Substitutions in a minibinder against a PaREP1 family protein

The target was a PaREP1 family protein from Sulfolobaceae, possibly a single domain of it.

Target sequence: MERDLLSVNEDYIYARIAEALSDGLLAIELFKRGFSRNSAGKAFSAVKALLSALVIKYNDKLVEIAKDEEERKWIMSKAHIVTTHSMKTLSMYLEKIGISVDTAVNLALDLHEYQYNGFEPDFSPYGKKDEVKNDMIKVINQIIQIIRQNFEIKDEEILRLKEKLKDGLEKFSKMN

Starting binder sequence: MTEKELEKELKERKKVFKIIIENFKKEFGSGVNSEILSKIFDRQKKETVKDMKEQAKKDLKKQ

Computed backbone of the complex, before any changes:
Amino acid sequence: MERDLLSVNEDYIYARIAEALSDGLLAIELFKRGFSRNSAGKAFSAVKALLSALVIKYNDKLVEIAKDEEERKWIMSKAHIVTTHSMKTLSMYLEKIGISVDTAVNLALDLHEYQYNGFEPDFSPYGKKDEVKNDMIKVINQIIQIIRQNFEIKDEEILRLKEKLKDGLEKFSKMN
Amino acid sequence: MTEKELEKELKERKKVFKIIIENFKKEFGSGVNSEILSKIFDRQKKETVKDMKEQAKKDLKKQ
């Protein structure tokens, strides 16, 4: 059997990058249609997919910085299954190996809160829709930059998704 | 917002979202990896509808 075990990880990374890019596109389209809370949810999902791809790509380096056996086992087997609660932890670990995702993670967590709480005064990080739109633009730009910096994309469909997202974000940022 | 108003808004939101996802499937469904992308769009559709329902439940609980 001459199958390349790296191709299994590459298929997983492909799927997670495709999800991140398409979730970004869905976020823009939902926001344009007036569904800003669901838009925020898709932006949050996009960051989770991107973190999952990063954890798989950099798994060996992340394992090397683990403090103990329990942390190493978690990184090897579970960390790519990203949850809301693990995002800050993953951000810290990725930072230790030189991969900056803190801005994307913090934006995603604020947008996640907006998804479920809207403009509730006691819980919302936002006071008005323009503030949500600004963070939406920032997080989608972060997704594009992190993909560019960490993944060599040769697949034609992923390139088409990426270019569509870049064009859509540019037009979205110029809308009132 | 009343329970009836939330149900009506949820139905309309799902309808609009289904149109968006079908347009994505038409635009990105012709490539070599179109089956993988189609499965991703189907998963995203299910996840988004679930999120819309959970959002509506939370909004009703606050009423």

All structures and binding effects here are computed predictions that experiments would have to confirm.

The first mutant, L37G, was predicted to be very harmful relative to the template (the best design so far, at this point the starting one). L37, in the binder's second helix, had rested against target E157, and with glycine no reliable binding pose emerged. Glycine removes the side chain and tends to loosen a helix, either of which could have mattered.

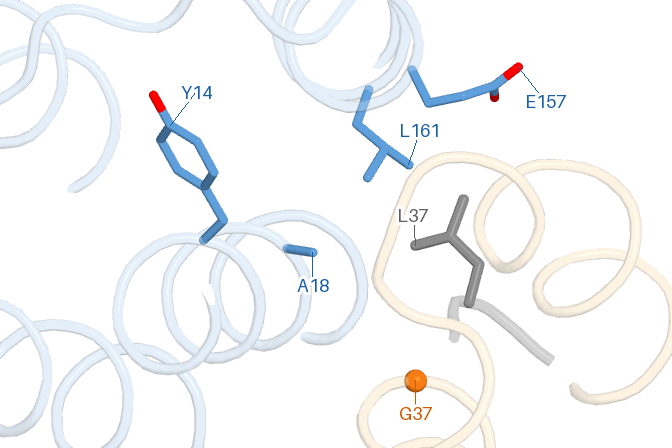
L37G near target Y14, A18, E157 and L161, with the old side chain in gray, the new one in orange and target residues in blue. These views use one predicted model apiece and draw its polar contacts as dashes; the discussion ignores those that don't recur across predictions.

E27V+R43I was also predicted to be very harmful. Binder E27, in the first helix, had formed a salt bridge with target K164 and a backbone hydrogen bond to R160, while binder R43, in the second, had paired with target E19. Both charges were gone and the complex could not be modelled with confidence, so the substitutions could not be judged separately.

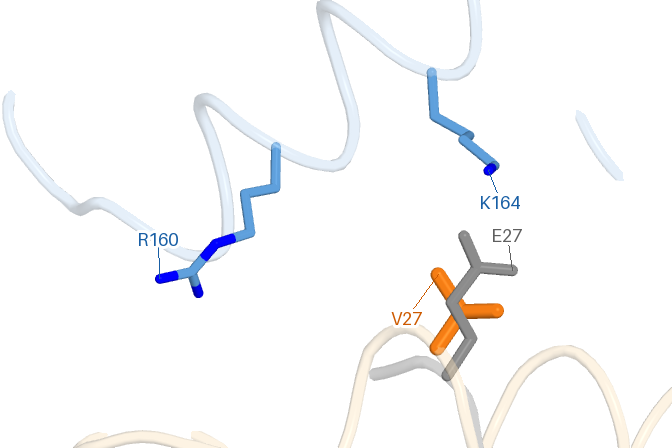
E27V beside target R160 and K164.

The single substitution E27K came out as harmful in the prediction. Lysine made no lasting contact where glutamate had engaged target R160 and K164, and binder G31 lost its backbone hydrogen bond to target E157. A positive side chain probably had little to gain from this basic patch.

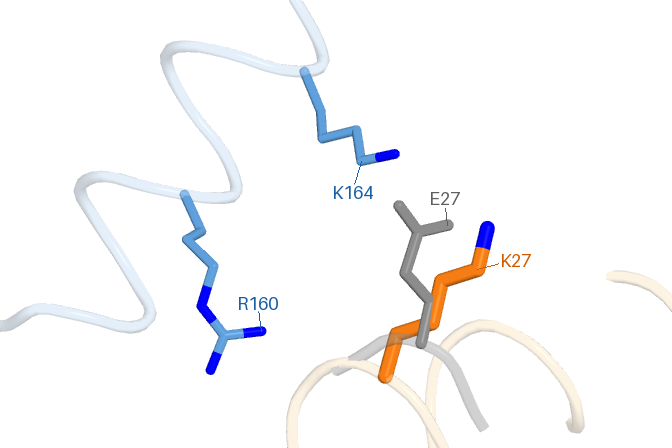
E27K with target R160 and K164.

L37F was predicted to be helpful and became the template. Leucine had reached only target E157, whereas phenylalanine also touched A18 and L161. Nearby, binder E27 gained a salt bridge with target R160, and binder G29 a backbone hydrogen bond to target E157. The larger ring seemed to fill a partly nonpolar space that leucine had left open.

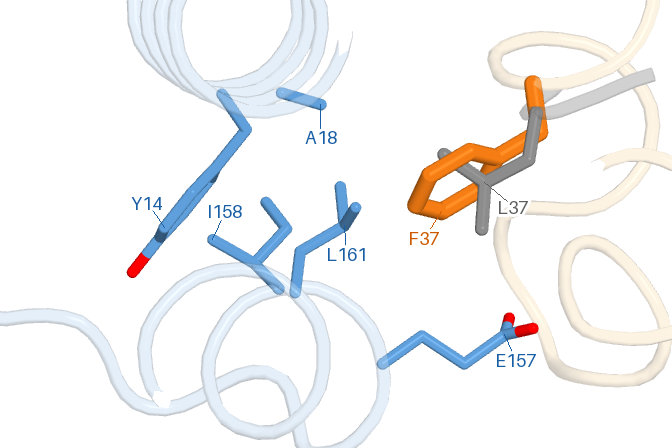
L37F among target Y14, A18, E157, I158 and L161.

R13H, in the first helix, was predicted to be harmless but no improvement, and the template was unchanged. Like arginine, histidine lay against target F35 and hydrogen-bonded to N38. Keeping both interactions apparently made a full positive charge unnecessary here.

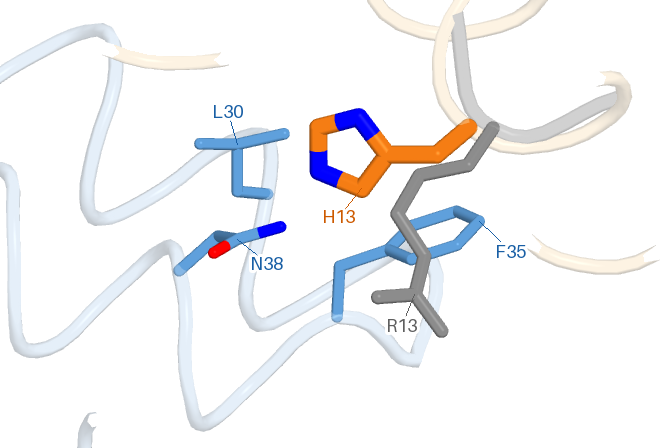
R13H near target L30, F35 and N38.

The prediction for D59E was helpful, and it was carried forward alongside L37F. Binder D59, late in the second helix, had formed a salt bridge with target R37, but the longer glutamate had no consistent partner. The contacts did not explain the gain. Glutamate generally suits a helix better than aspartate, which may have contributed.

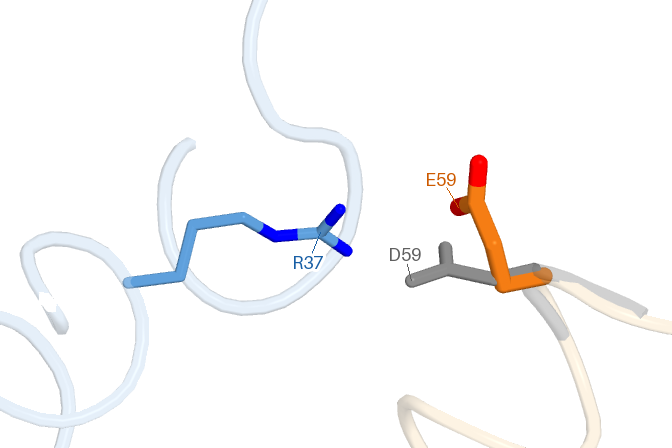
D59E and target R37.

Q44R+T48I, in the middle of the second helix, was predicted to be very harmful. Binder Q44 had hydrogen-bonded to target S22 and D23. Arginine instead formed salt bridges with target E19 and D23, but lost S22 and came close to the like-charged K42. Binder T48 had hydrogen-bonded to that same lysine, which isoleucine could only lean against. The new salt bridges evidently did not make up for the losses.

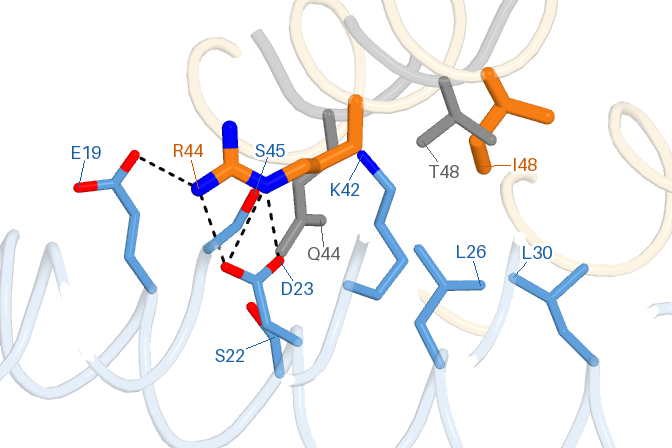
Q44R+T48I facing target E19, S22, D23, L26, L30, K42 and S45.

On its own, T48I was still predicted to be very harmful. The hydrogen bond to target K42 gave way to glancing contacts with L26, N38 and K42, and binder R13 and M52 lost interactions with target N38. This suggested that a small hydroxyl-bearing side chain suited the polar surroundings better than a larger hydrocarbon. It also meant that the previous result could not be pinned on Q44R.

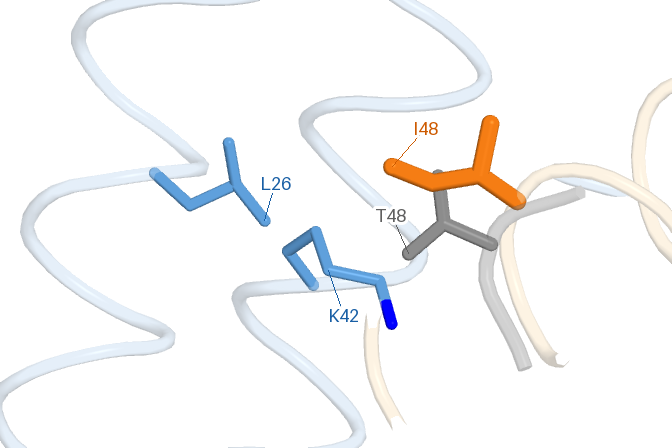
T48I beside target L26 and K42.

F28V+Q44R was another mutant predicted to be very harmful. F28, in the binder's connecting loop, had lain across target R160, L161 and K164, while the smaller valine only grazed that area. Binder R44 again traded hydrogen bonds with target S22 and D23 for salt bridges with E19 and D23. Losing the ring's broad surface was a plausible cause, although neither substitution was tried alone.

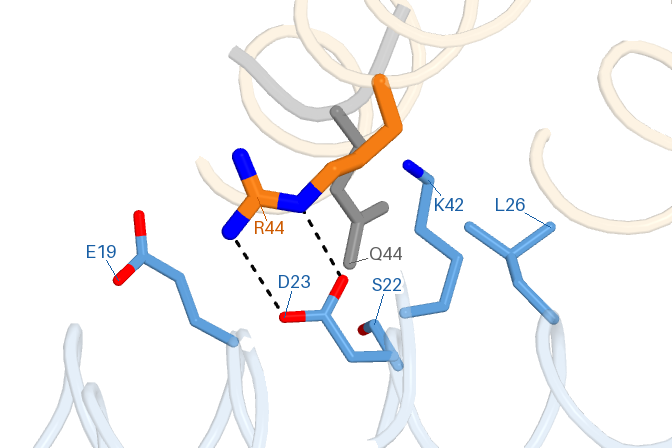
Q44R with target E19, S22, D23, L26 and K42.

N33H was predicted to be neutral and was not adopted. This loop asparagine of the binder had hydrogen-bonded to target Y14, D155 and E157. Histidine kept the bond to D155 and stayed against Y14, so the full set of hydrogen bonds appeared to be dispensable.

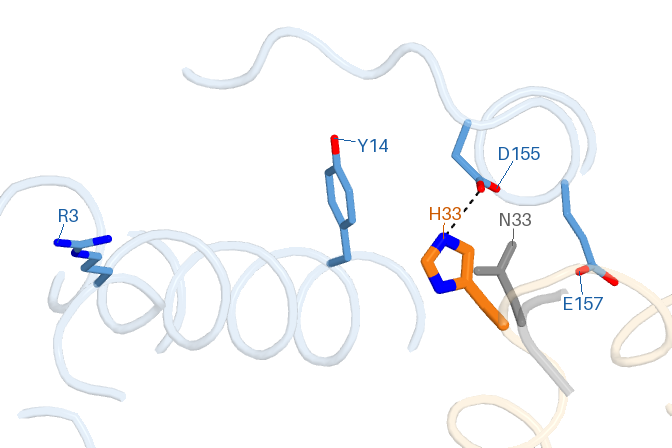
N33H near target R3, Y14, D155 and E157.

For R13N+T48I, the predicted effect was harmful. The short asparagine at binder position 13 still touched target F35 but lacked the hydrogen bond to N38 that both arginine and histidine had made. Binder I48 again gave up the bond to target K42, this time settling against L26. The contacts did not show why the pair fared less badly than T48I alone.

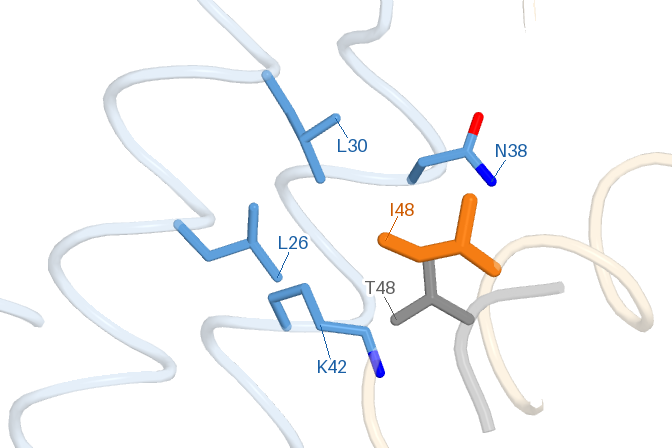
T48I among target L26, L30, N38 and K42.

G29H, in the loop, was predicted to be harmful. The glycine backbone had hydrogen-bonded to target E157, whereas histidine held no regular contact, and the neighboring binder F28 lost touch with target K164. Glycine allows backbone angles that other residues disfavor, and the loop may have needed that freedom to sit against the target.

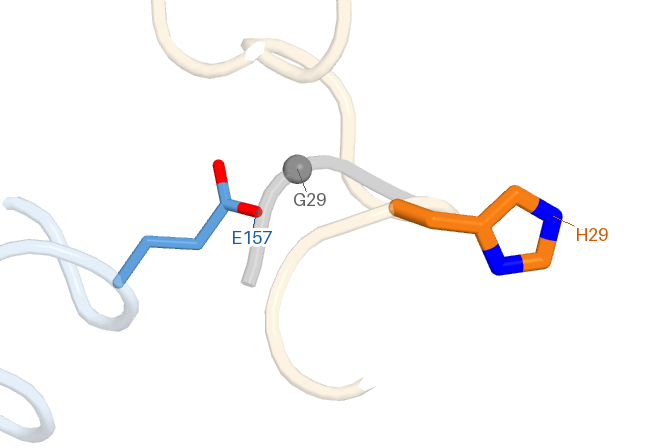
G29H and target E157.

A very harmful effect was predicted for I20Q. Binder I20, in the first helix, had nestled against target E29 and R33. Glutamine only brushed L26 and E29, the binder shifted position, and contacts with target F35 and Y14 were lost elsewhere. Although its partners were charged, isoleucine probably used the nonpolar stems of their side chains to seat the helix.

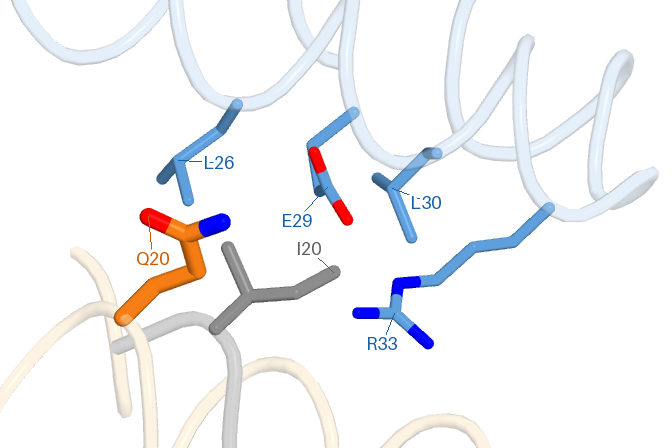
I20Q beside target L26, E29, L30 and R33.

E27M was likewise predicted to be very harmful. Methionine preserved the backbone hydrogen bond to target R160 and the contact with K164, but could not form the salt bridge. Together with the lysine mutant, this pointed to the negative charge as the useful feature of binder E27, though the contacts left unclear why methionine did worse than lysine.

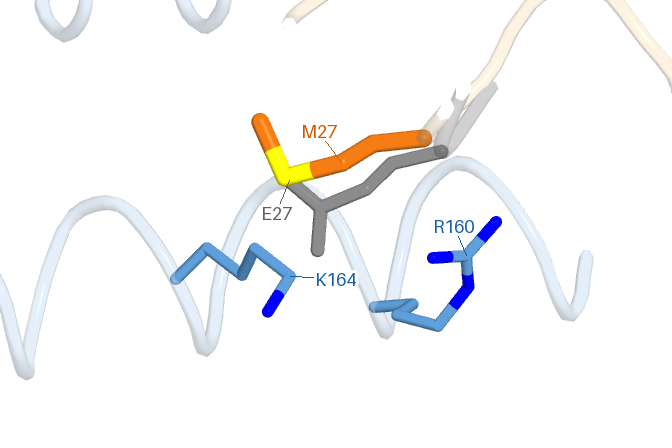
E27M with target R160 and K164.

Q55Y+K58E, toward the end of the second helix, was predicted to be harmful. Binder Q55 had rested on target R37 and hydrogen-bonded to N38, while tyrosine barely reached R37. Binder K58 had hydrogen-bonded to the backbone of target Y116, and glutamate formed a salt bridge with R37 instead. That charge pair apparently did not offset the lost interactions, but either substitution could have been responsible.

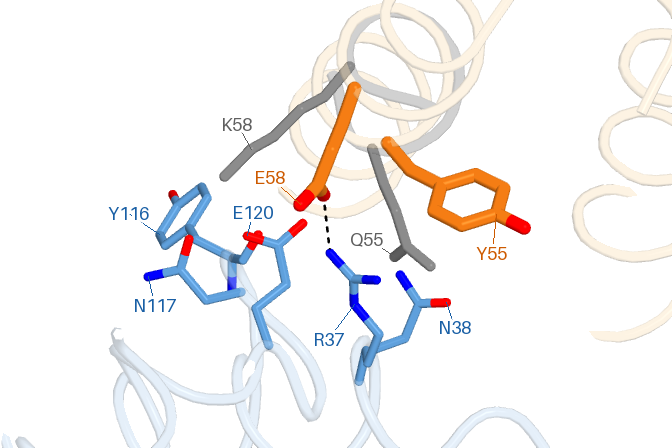
Q55Y+K58E near target R37, N38, Y116, N117 and E120.

The prediction was also harmful for F37H+Q55E. Histidine at binder position 37 hydrogen-bonded to target Y14 and E157 but gave up phenylalanine's contacts with A18 and L161. Glutamate at binder position 55 stayed against target R37 without bonding to N38. The result fitted a preference for nonpolar bulk at position 37, although the loss at position 55 could also account for it.

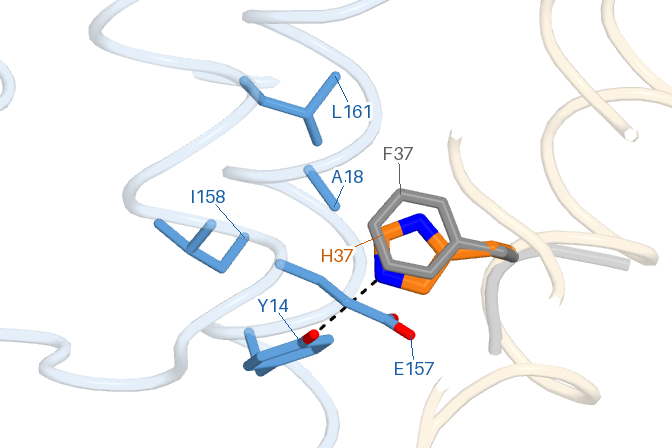
F37H among target Y14, A18, E157, I158 and L161.

I20H was predicted to be very harmful. Histidine left isoleucine's place against target E29 and R33, moving toward L25 and L26 and hydrogen-bonding to S22. The binder shifted, and its I21 and F24 came away from target L26. Both polar replacements at position 20 had now displaced the binder, which suggested that isoleucine's shape and nonpolar surface held the helix in register.

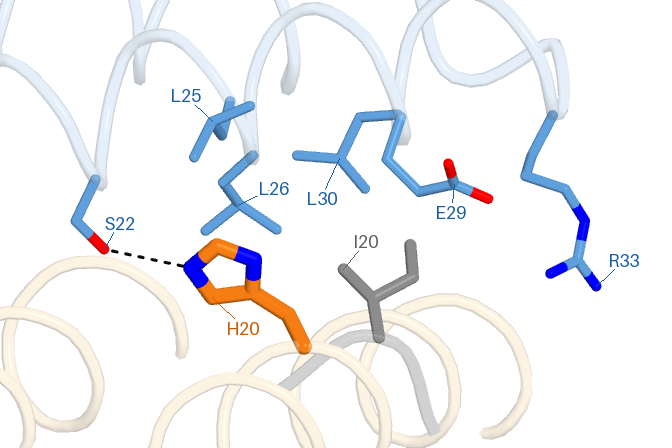
I20H with target S22, L25, L26, E29, L30 and R33.

V16T+E54R was predicted to be helpful and became the template. Threonine, similar in shape to valine, kept the first helix's contacts with target R33 and F35. In the second helix, E54 had had no stable partner, whereas arginine lay against target Y116, despite being near the like-charged R37. Binder R43 also gained a salt bridge with target D23, while binder N33 and I36 lost contact with target Y14. Arginine against the tyrosine ring was a plausible source of the gain, but neither substitution was isolated.

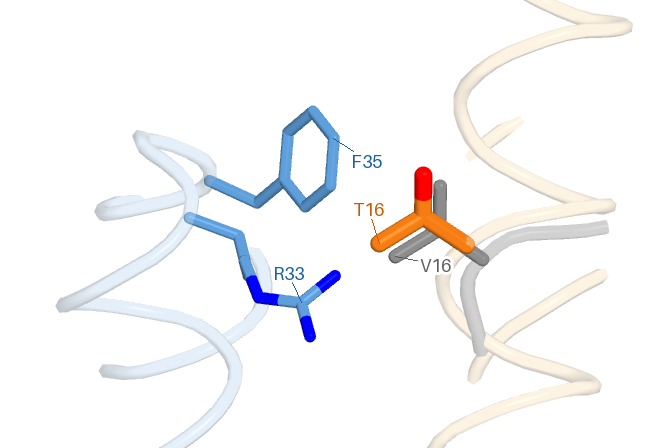
V16T beside target R33 and F35.

N33H+E47T was predicted to be harmless, with no gain, and was not kept. Histidine at binder position 33 exchanged hydrogen bonds with target D155 and E157 for contact with Y14. In the second helix, threonine replaced E47's salt bridge to target K42 with a hydrogen bond, and binder T48 regained its own bond to that lysine. These exchanges seemed roughly to balance.

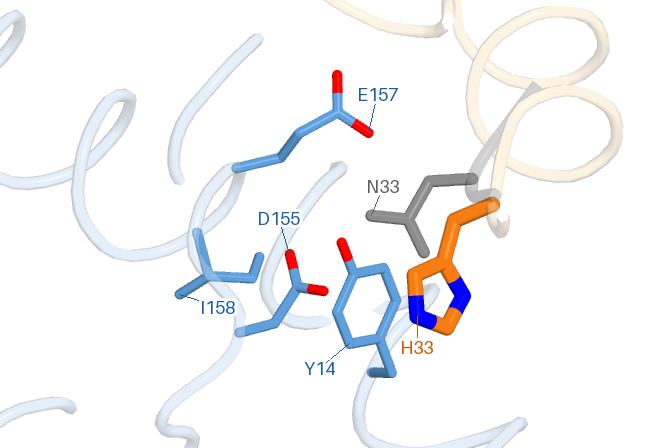
N33H near target Y14, D155, E157 and I158.

The best design overall carried V16T+L37F+E54R+D59E. It had a confidently modelled interface and was predicted to be a large improvement on the starting binder.

Final binder sequence: MTEKELEKELKERKKTFKIIIENFKKEFGSGVNSEIFSKIFDRQKKETVKDMKRQAKKELKKQ

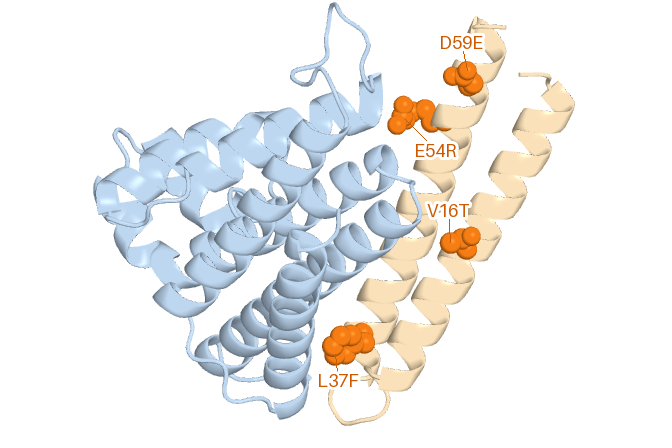
The final complex, with the target in pale blue, the binder in pale orange and the side chains that differ from the start as orange spheres.

Against this target, the predictions favored nonpolar side chains at the center of the interface. Binder I20 sat against target E29 and R33, with binder F17, I21 and F24 around target L26, and aromatic rings at binder positions 28 and 37 covered target L161 and its neighbors. They also favored an acid at binder position 27 for target K164, glycine at 29 in the loop, and threonine over isoleucine at 48, although T48's bond to target K42 was not present in every model, including the final one. Binder Q44, bonded to target S22 and D23, and Q55, against target R37, stayed in place but were only ever changed in pairs.

Binder positions 13 and 33 accepted histidine, glutamate was preferred to aspartate at 59, and T16 and R54 were favored as a pair. The predictions argued against glutamine or histidine at 20, losing the acid at 27, a bulky residue at 29, glycine at 37 and isoleucine at 48. A new salt bridge or hydrogen bond was not in itself a sign of better predicted binding, as several mutants gained one while losing existing contacts and fared worse.